# Shaping a minibinder against Arp2/3 complex subunit 5

A tyrosine, with its broad ring and hydrogen-bonding tip, sits among the helices of actin-related protein 2/3 complex subunit 5 from Basidiomycota. That protein was the target for a 73-residue minibinder, edited by a script in successive rounds. All structures and binding effects described here were predicted by computation, and none was measured in an experiment.

Target sequence: MSEYAFRKIDIDALDEDVLLPSDLFDPDPRGPDGALADAKRKSTDVRNLVSKGDIAGALNSILTDPPYGDGVDEAKKLTTSALLLILNSTRAAEIPGILKGLGPDQQDHLMAYLYKGMAALGHGQDVSGSVLLTWHEKLTEVAGVGCIVRVMTDRRIL

Starting binder: GVNEEFKIKVFAIATALVVLGLVPLDPEALRAEVREALRDDKDEDFREFLESDDFREYIEELVKEYRKARRRQ

Predicted starting complex, target first:
């Protein structure tokens, strides 16, 4: 693929803006109670797995079926908090191996969380921008720029 | 908010430029390249954001955080 074609495709894909607000917010099929119960269970699992040094297991758990859409704000907060704990608890040398163990959907979910985190830069979140950027660079190396394009064109909101 | 969506779009382009080595890690250079890459965006409010102090400050913060990340490696 030529460098020109790559630049053109990436910019056009990221410039999509035809969505209506009602089209962006499909309800979570688990319902509010189901999504919250799942997030609580995963948050507990993540804390236990991180305490044992099992970062890959923790990421695998939290990045499976994360809460998108409206009406699940507490589940989203719990999931984001658990994810940030994992990112802060991981040695840089371990990141590439962990990322290669994630499925493609999980890699896309992680990329979406990284972009959400960077949009909040400087607004008091519990992880530094430098940690987010380190994970972003490693994930881009493992998953490729196609992951970025898919995330930027995804209508779902974490 | 609306500025958060704009920042997500800026971050996507800025990180592509930085990761692919297409722009030096310098606030003025990165700002100029991001603005050029997105100058034909359909959203007029977004194009106005690209000329705002909020955009400039976001790019400066992004470069600072990249420099921190690179020093830790």
């Amino acid at each position: 693929m030529s460098e020109y074609a790559f630049r053109k495709i990436d910019i056009d894909a990221l410039d999509e803006d035809v969505l209506l607000p009602s089209d962006l917010f499909d309800p979570d099929p688990r319902g509010p109670d189901g999504a919250l119960a799942d997030a609580k269970r995963k948050s507990t699992d993540v804390r236990n797995l991180v305490s044992k040094g099992d970062i890959a297991g923790a990421l695998n758990s939290i990045l499976t079926d994360p809460p998108y859409g409206d009406g699940v704000d507490e589940a989203k907060k719990l999931t984001t908090s658990a994810l940030l704990l994992i990112l802060n608890s991981t040695r840089a040398a371990e990141i590439p191996g962990i990322l290669k163990g994630l499925g493609p959907d999980q890699q896309d979910h992680l990329m979406a969380y990284l972009y959400k985190g960077m949009a909040a830069l400087g607004h008091g979140q519990d992880v530094s921008g430098s940690v987010l950027l380190t994970w972003h660079e490693k994930l881009t190396e493992v998953a490729g720029v196609g992951c970025i394009v898919r995330v930027m064109t995804d209508r779902r909101i974490l | 908010g609306v500025n958060e969506e704009f920042k997500i779009k800026v971050f996507a382009i800025a990180t592509a430029l930085v990761v692919l080595g297409l722009v030096p890690l310098d606030p003025e250079a990165l700002r100029a390249e991001v603005r050029e890459a997105l100058r034909d965006d359909k959203d007029e409010d977004f194009r106005e954001f690209l000329e705002s102090d909020d955009f400039r400050e976001y790019i400066e913060e992004l470069v600072k955080e990249y420099r921190k990340a690179r020093r830790r490696q």

Each round applied one or more swaps to the running best and compared the variant with it. The starting binder, which could not be placed reliably on the target, was the first running best.

## Round 1: E65L

E65L gave a worse binder, by prediction. The swap replaced an acid in binder helix 4 with a hydrophobic side chain. Neither version settled into a dependable position, so no contact could explain the difference.

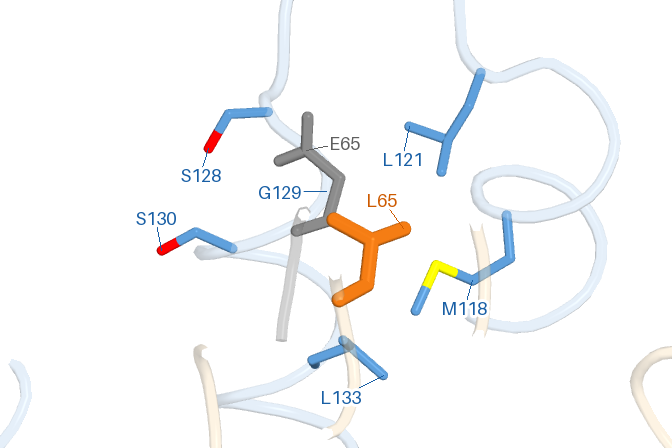
E65L near target L121, G129, S130 and L133, with the old side chain in gray, the new one in orange and target residues in blue. Only one of the repeated predictions is pictured each time, with dashes for its possible hydrogen bonds; some don't hold up in repeat predictions, and the text doesn't count them.

## Round 2: A12D, L20M, L22V and Y66E

For this binder, A12D, L20M, L22V and Y66E together were predicted to hinder binding. They put acids into helices 1 and 4 and exchanged hydrophobic residues in helix 1 and the following loop. Docking remained uncertain, and no single swap could be blamed.

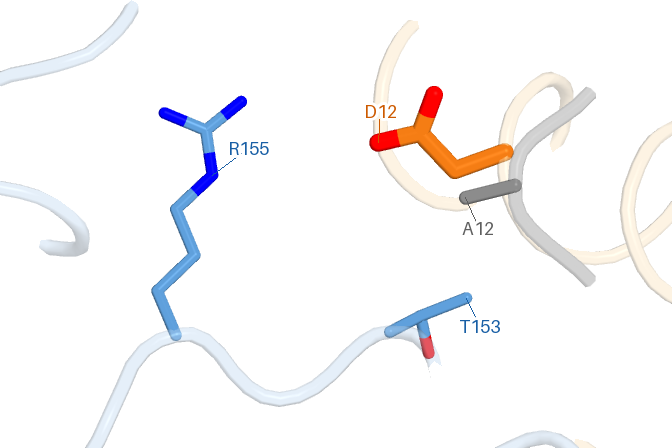
A12D near target T153 and R155, with the old binder laid onto the new pose.

## Round 3: F11Y, L22A, K42L and D43E

The helix 1 swap F11Y, with the loop swaps L22A, K42L and D43E, weakened modelled binding to the target. The set added a hydroxyl to a ring, shortened a leucine, removed a positive charge and lengthened an acid. There was still no trustworthy interface to interpret.

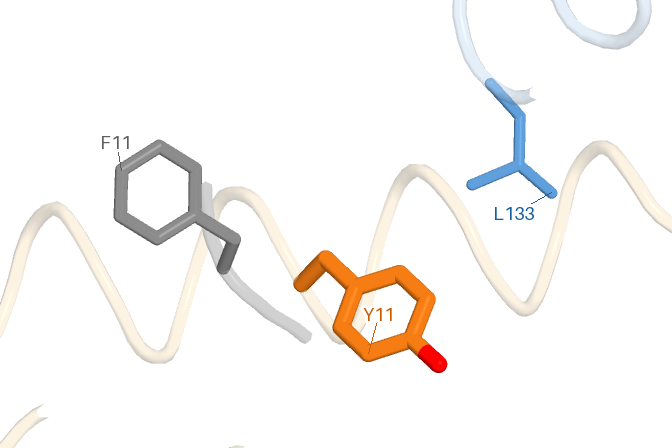
F11Y near target L133, with the old binder laid onto the new pose.

## Round 4: I8E

Compared with the running best, the binder carrying I8E showed a loss of predicted affinity. A hydrophobic position in helix 1 became charged, but its partners on the target could not be established in either version.

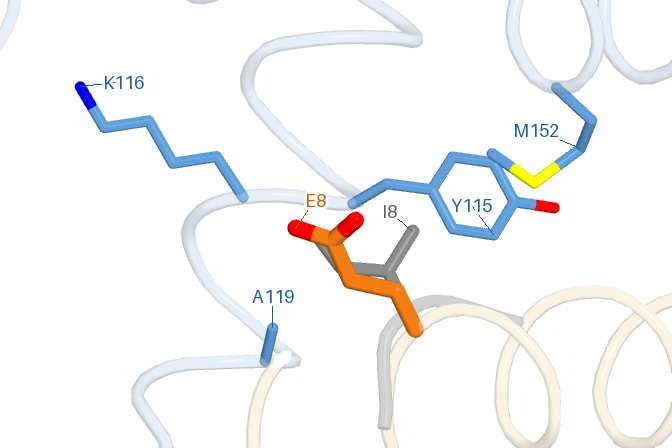
I8E near target Y115, K116, A119 and M152.

## Round 5: E65Y

With E65Y on the binder, computed affinity decreased relative to the running best. An aromatic ring, like leucine before it, failed to improve on this helix 4 glutamate. The binder's placement stayed unresolved.

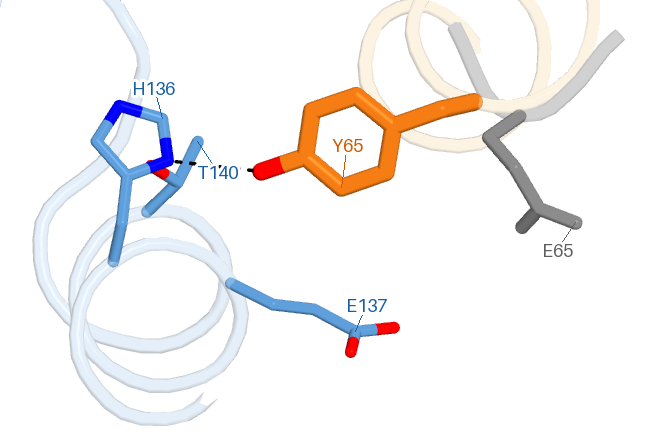
E65Y near target H136, E137 and T140, with the old binder laid onto the new pose.

## Round 6: A69E

A69E made a worse binder in the model. It added length and negative charge late in helix 4, without yielding reliable contacts that might say why. The starting sequence remained the running best.

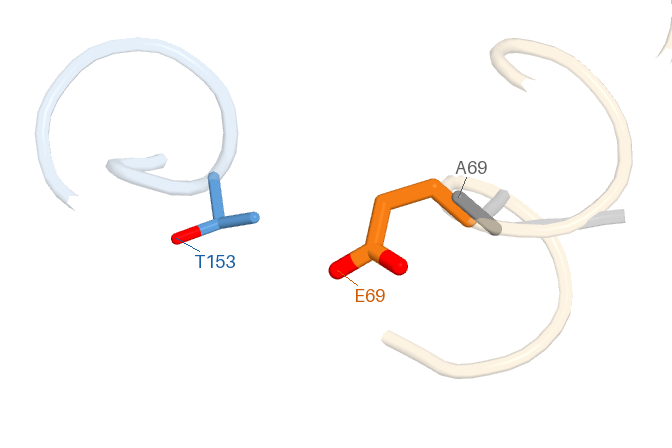
A69E near target T153.

## Round 7: I13V, V19H, Y58F and A69V

The combination of I13V, V19H, Y58F and A69V was predicted to help binding, and it became the running best. For the first time the binder had a credible position, with helices 1 and 4 against the target.

In helix 1, H19 rested against target T140, while V13 grazed target L14. In helix 4, V69 lay against target S130, and F58 brushed target M118. Valine offers more nonpolar surface than alanine, and removing tyrosine's hydroxyl may suit a methionine neighbour. Because the swaps arrived together, however, none could be given the credit.

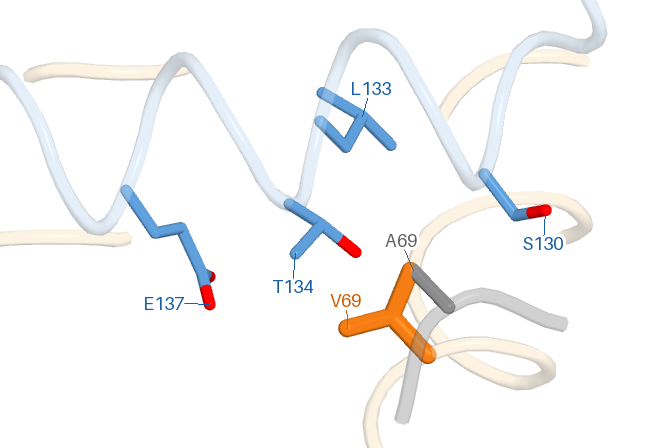
A69V near target S130, L133, T134 and E137.

## Round 8: E4L, L17R, L22F and L62I

Introducing E4L and L17R in helix 1, L22F in a loop and L62I in helix 4 greatly weakened predicted binding. The binder lost its defined position. Previously, its E4 had skimmed target K116 and A119, and its L62 had leaned on target L133. Binder L17 and L22 had no consistent target partners, so changing them may have disturbed the binder's own fold, though the cause was not isolated.

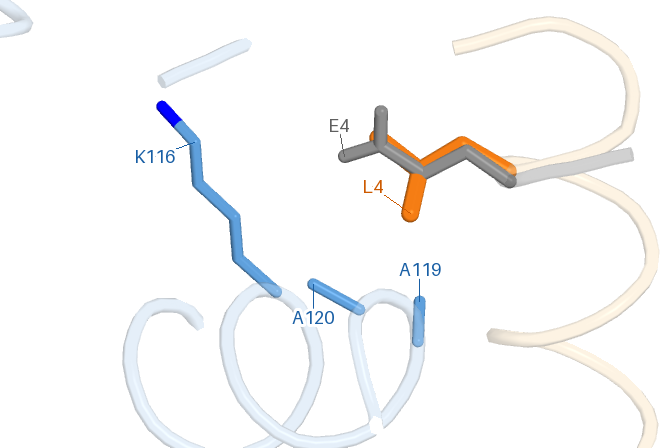
E4L near target K116, A119 and A120, with the variant laid onto the earlier design's pose.

## Round 9: E4D, T15D, A16V and F58L

Against the running best, the binder carrying E4D, T15D, A16V and F58L showed a large loss of modelled affinity. It no longer docked convincingly. Binder T15 had sat against target H136 and binder A16 against target F6, while E4 and F58 had made only light contacts. Aspartate and valine are both poorer helix formers than alanine or glutamate, so strain in helix 1 was one possible explanation.

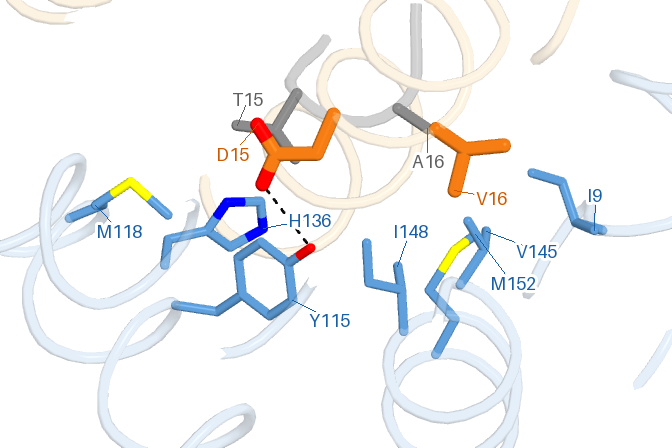
T15D and A16V near target Y115, H136, V145, I148 and M152.

## Round 10: A12Q

With A12Q on the binder, predicted affinity fell below that of the running best. Like the alanine it replaced in helix 1, glutamine contacted target Y115 and M152, but the binder shifted. The longer, polar side chain probably fitted this largely nonpolar spot less well. The move also separated binder D41 from the like-charged target D15, a relief that evidently did not compensate.

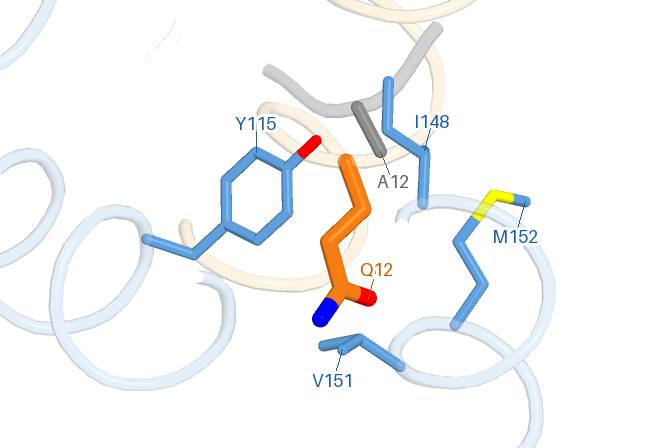
A12Q near target Y115, I148, V151 and M152.

## Round 11: E4Q, L22F, K42R and K68Y

E4Q, L22F, K42R and K68Y produced a far worse binder, as modelled, and its placement became uncertain. All the replaced residues had been peripheral. Binder E4 had grazed target K116 and A119, loop residue K42 target D15, and helix 4 residue K68 target S130, while L22 had no regular partner. These light contacts did not explain so large a drop.

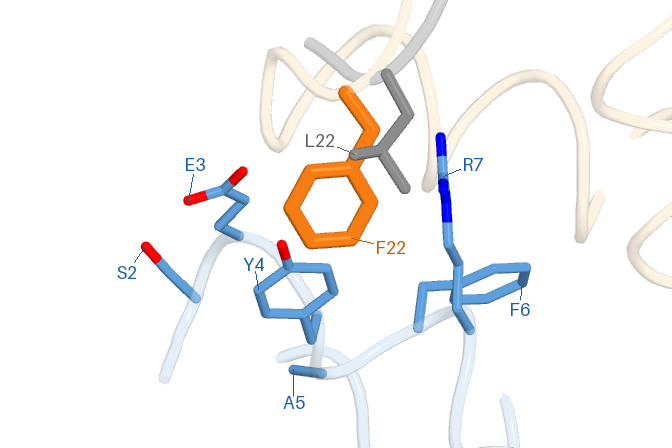
L22F near target S2, E3, Y4, A5, F6 and R7.

## Round 12: I8E

For this binder, I8E was predicted to hinder binding severely. Unlike in round 4, there was now an interface to read. Binder I8 had nestled against target Y115 and A119, and with glutamate no reliable arrangement remained. A charged group is costly to bury against a ring and a methyl group, which likely accounted for the loss.

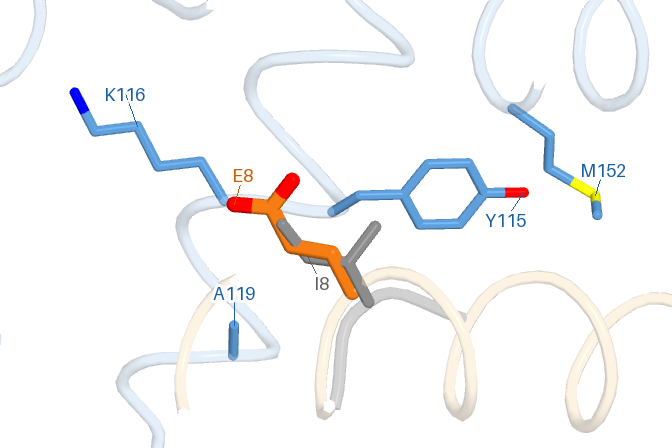
I8E near target Y115, K116, A119 and M152.

## Round 13: R70Y

The helix 4 swap R70Y weakened computed binding to the target. Binder R70 had formed a salt bridge with target E137, and the tyrosine variant could not be positioned with confidence. A neutral ring cannot supply that charge pairing, which suggested that the arginine helped anchor the end of the helix.

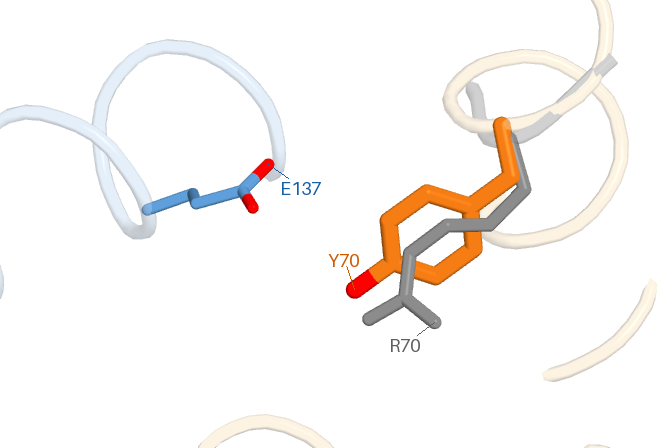
R70Y near target E137.

## Round 14: T15S

In comparison with the running best, the binder carrying T15S showed a large gain in predicted affinity, and the swap was kept. Threonine in helix 1 had pressed against target H136, whereas serine, smaller by a methyl group, only brushed it.

The binder shifted, bringing its I8 against target M152, its F11 against target H136 and its F58 more firmly against target M118. Binder L62 left target L133, and binder D41 moved away from the like-charged target D15. The methyl group had probably been obstructing a closer fit, so trimming one contact allowed others to form.

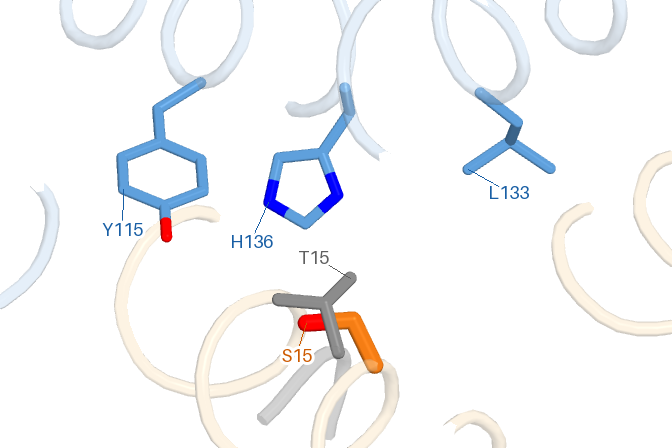
T15S near target Y115, L133 and H136.

## Round 15: E4V

With E4V on the binder, modelled affinity dropped sharply relative to the running best. Near the start of helix 1, glutamate had lightly touched target K116 and A119, but valine reached only A119. Farther away, binder E65 lost its contact with target L121.

Lost attraction to the lysine may have mattered. Every earlier variant altered at this position had also fared badly, including one that kept the charge on a shorter aspartate, although those carried other swaps too.

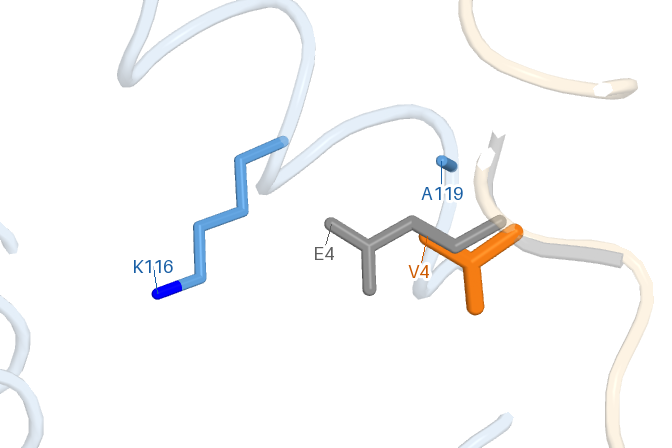
E4V near target K116 and A119.

## Round 16: F11L

F11L gave a far better binder by prediction and became the running best. Phenylalanine in helix 1 had spanned target Y115, M118, L133 and H136. Leucine kept Y115 and M118, gave up L133 and H136, and added A119.

Binder S15 now hydrogen-bonded to target Y115 and H136, and binder E4 formed a salt bridge with target K116. The price was the contact of binder I8 with target M152 and of binder F58 with target M118. The smaller hydrophobic residue seemed to let the helix settle where its polar groups could pair.

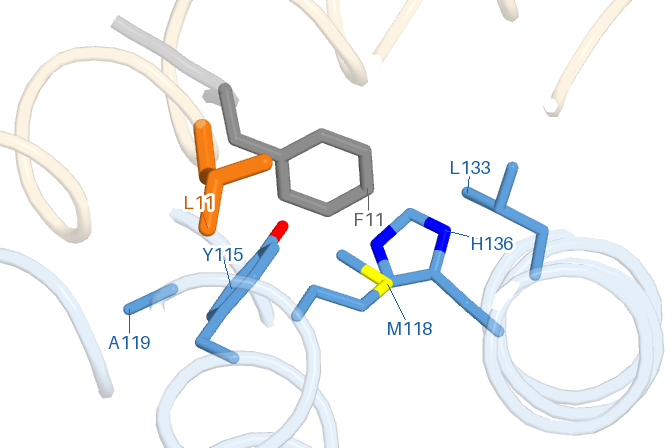
F11L near target Y115, M118, A119, L133 and H136.

## Round 17: S15N, A16N, E65K and R72L

Together, S15N, A16N, E65K and R72L were predicted to hinder binding greatly, leaving no dependable docking. Binder S15 had been hydrogen-bonded to target Y115 and H136. Binder E65 had lain along target L121 and G129, hydrogen-bonding to the backbone and side chain of target S130.

Asparagine may have been too bulky for the serine's place, and lysine cannot accept hydrogen bonds through its charged tip as glutamate does. Binder A16 and R72 had merely grazed target I148 and S130, respectively, but individual effects could not be separated.

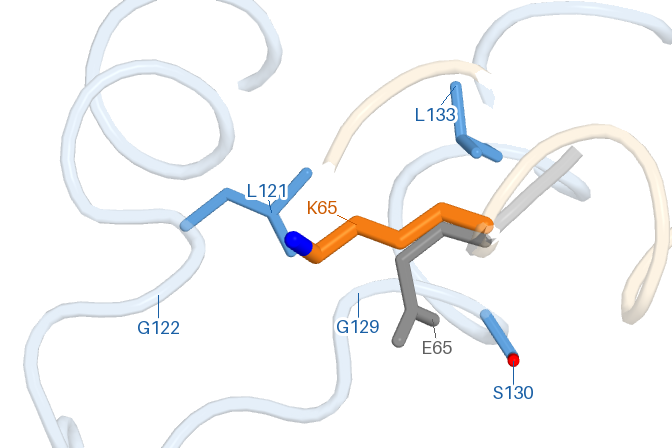
E65K near target L121, G122, G129, S130 and L133, with the variant laid onto the earlier design's pose.

## Round 18: F58V, E65H, Y66V and V69Q

The helix 4 swaps F58V, E65H, Y66V and V69Q greatly weakened predicted binding, and the binder's position became unclear. Binder F58 had covered target A119, Y66 had met target L133 and E137, and V69 had met target S130 and L133. Shrinking both rings and making the valine polar probably eroded this packing, while histidine replaced the glutamate bonded to target S130. No swap was tested alone.

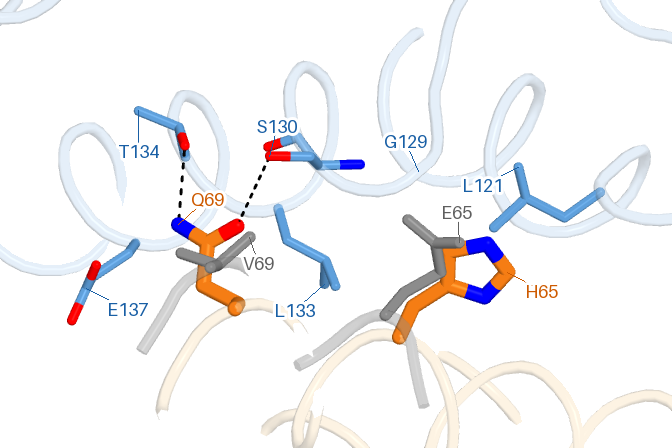
E65H and V69Q near target L121, G129, S130, L133, T134 and E137.

## The resulting design

The overall best was the round 16 design, carrying F11L, I13V, T15S, V19H, Y58F and A69V. Its predicted binding was far better than that of the start, and its interface was modelled with confidence.

Final binder: GVNEEFKIKVLAVASALVHLGLVPLDPEALRAEVREALRDDKDEDFREFLESDDFREFIEELVKEYRKVRRRQ

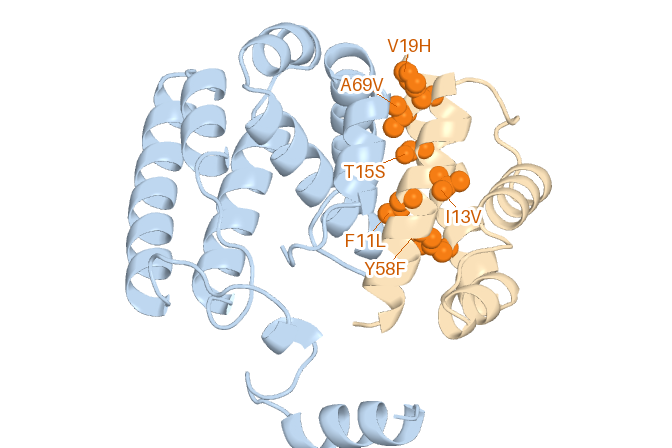
The whole final complex, with the target in pale blue, the binder in pale orange and side chains that differ from the start as orange spheres.

## What this target wants from a binder

Along binder helix 1, the predictions favored modest nonpolar side chains around target Y115, M118, A119 and M152: isoleucine at 8, leucine at 11 and alanine at 12. They favored serine at 15, bonded to target Y115 and H136, and glutamate at 4, paired with target K116. Binder H19 and L20 extended the modelled interface to target T140, E141 and V145.

Along helix 4, the favored design had hydrophobic F58, L62, Y66 and V69 across target A119, L121 and L133. Binder E65 hydrogen-bonded to target S130, while binder R70, supported by Q73 just beyond the helix, engaged target E137. Evidence for the hydrophobic positions was less direct, since they changed only in groups.

The predictions argued against negative charge at binder position 8, extra bulk at 11, 12 or 15, and removing the charges at 4, 65 or 70. They favored a compact hydrophobic core that left room for the surrounding polar groups to reach their partners.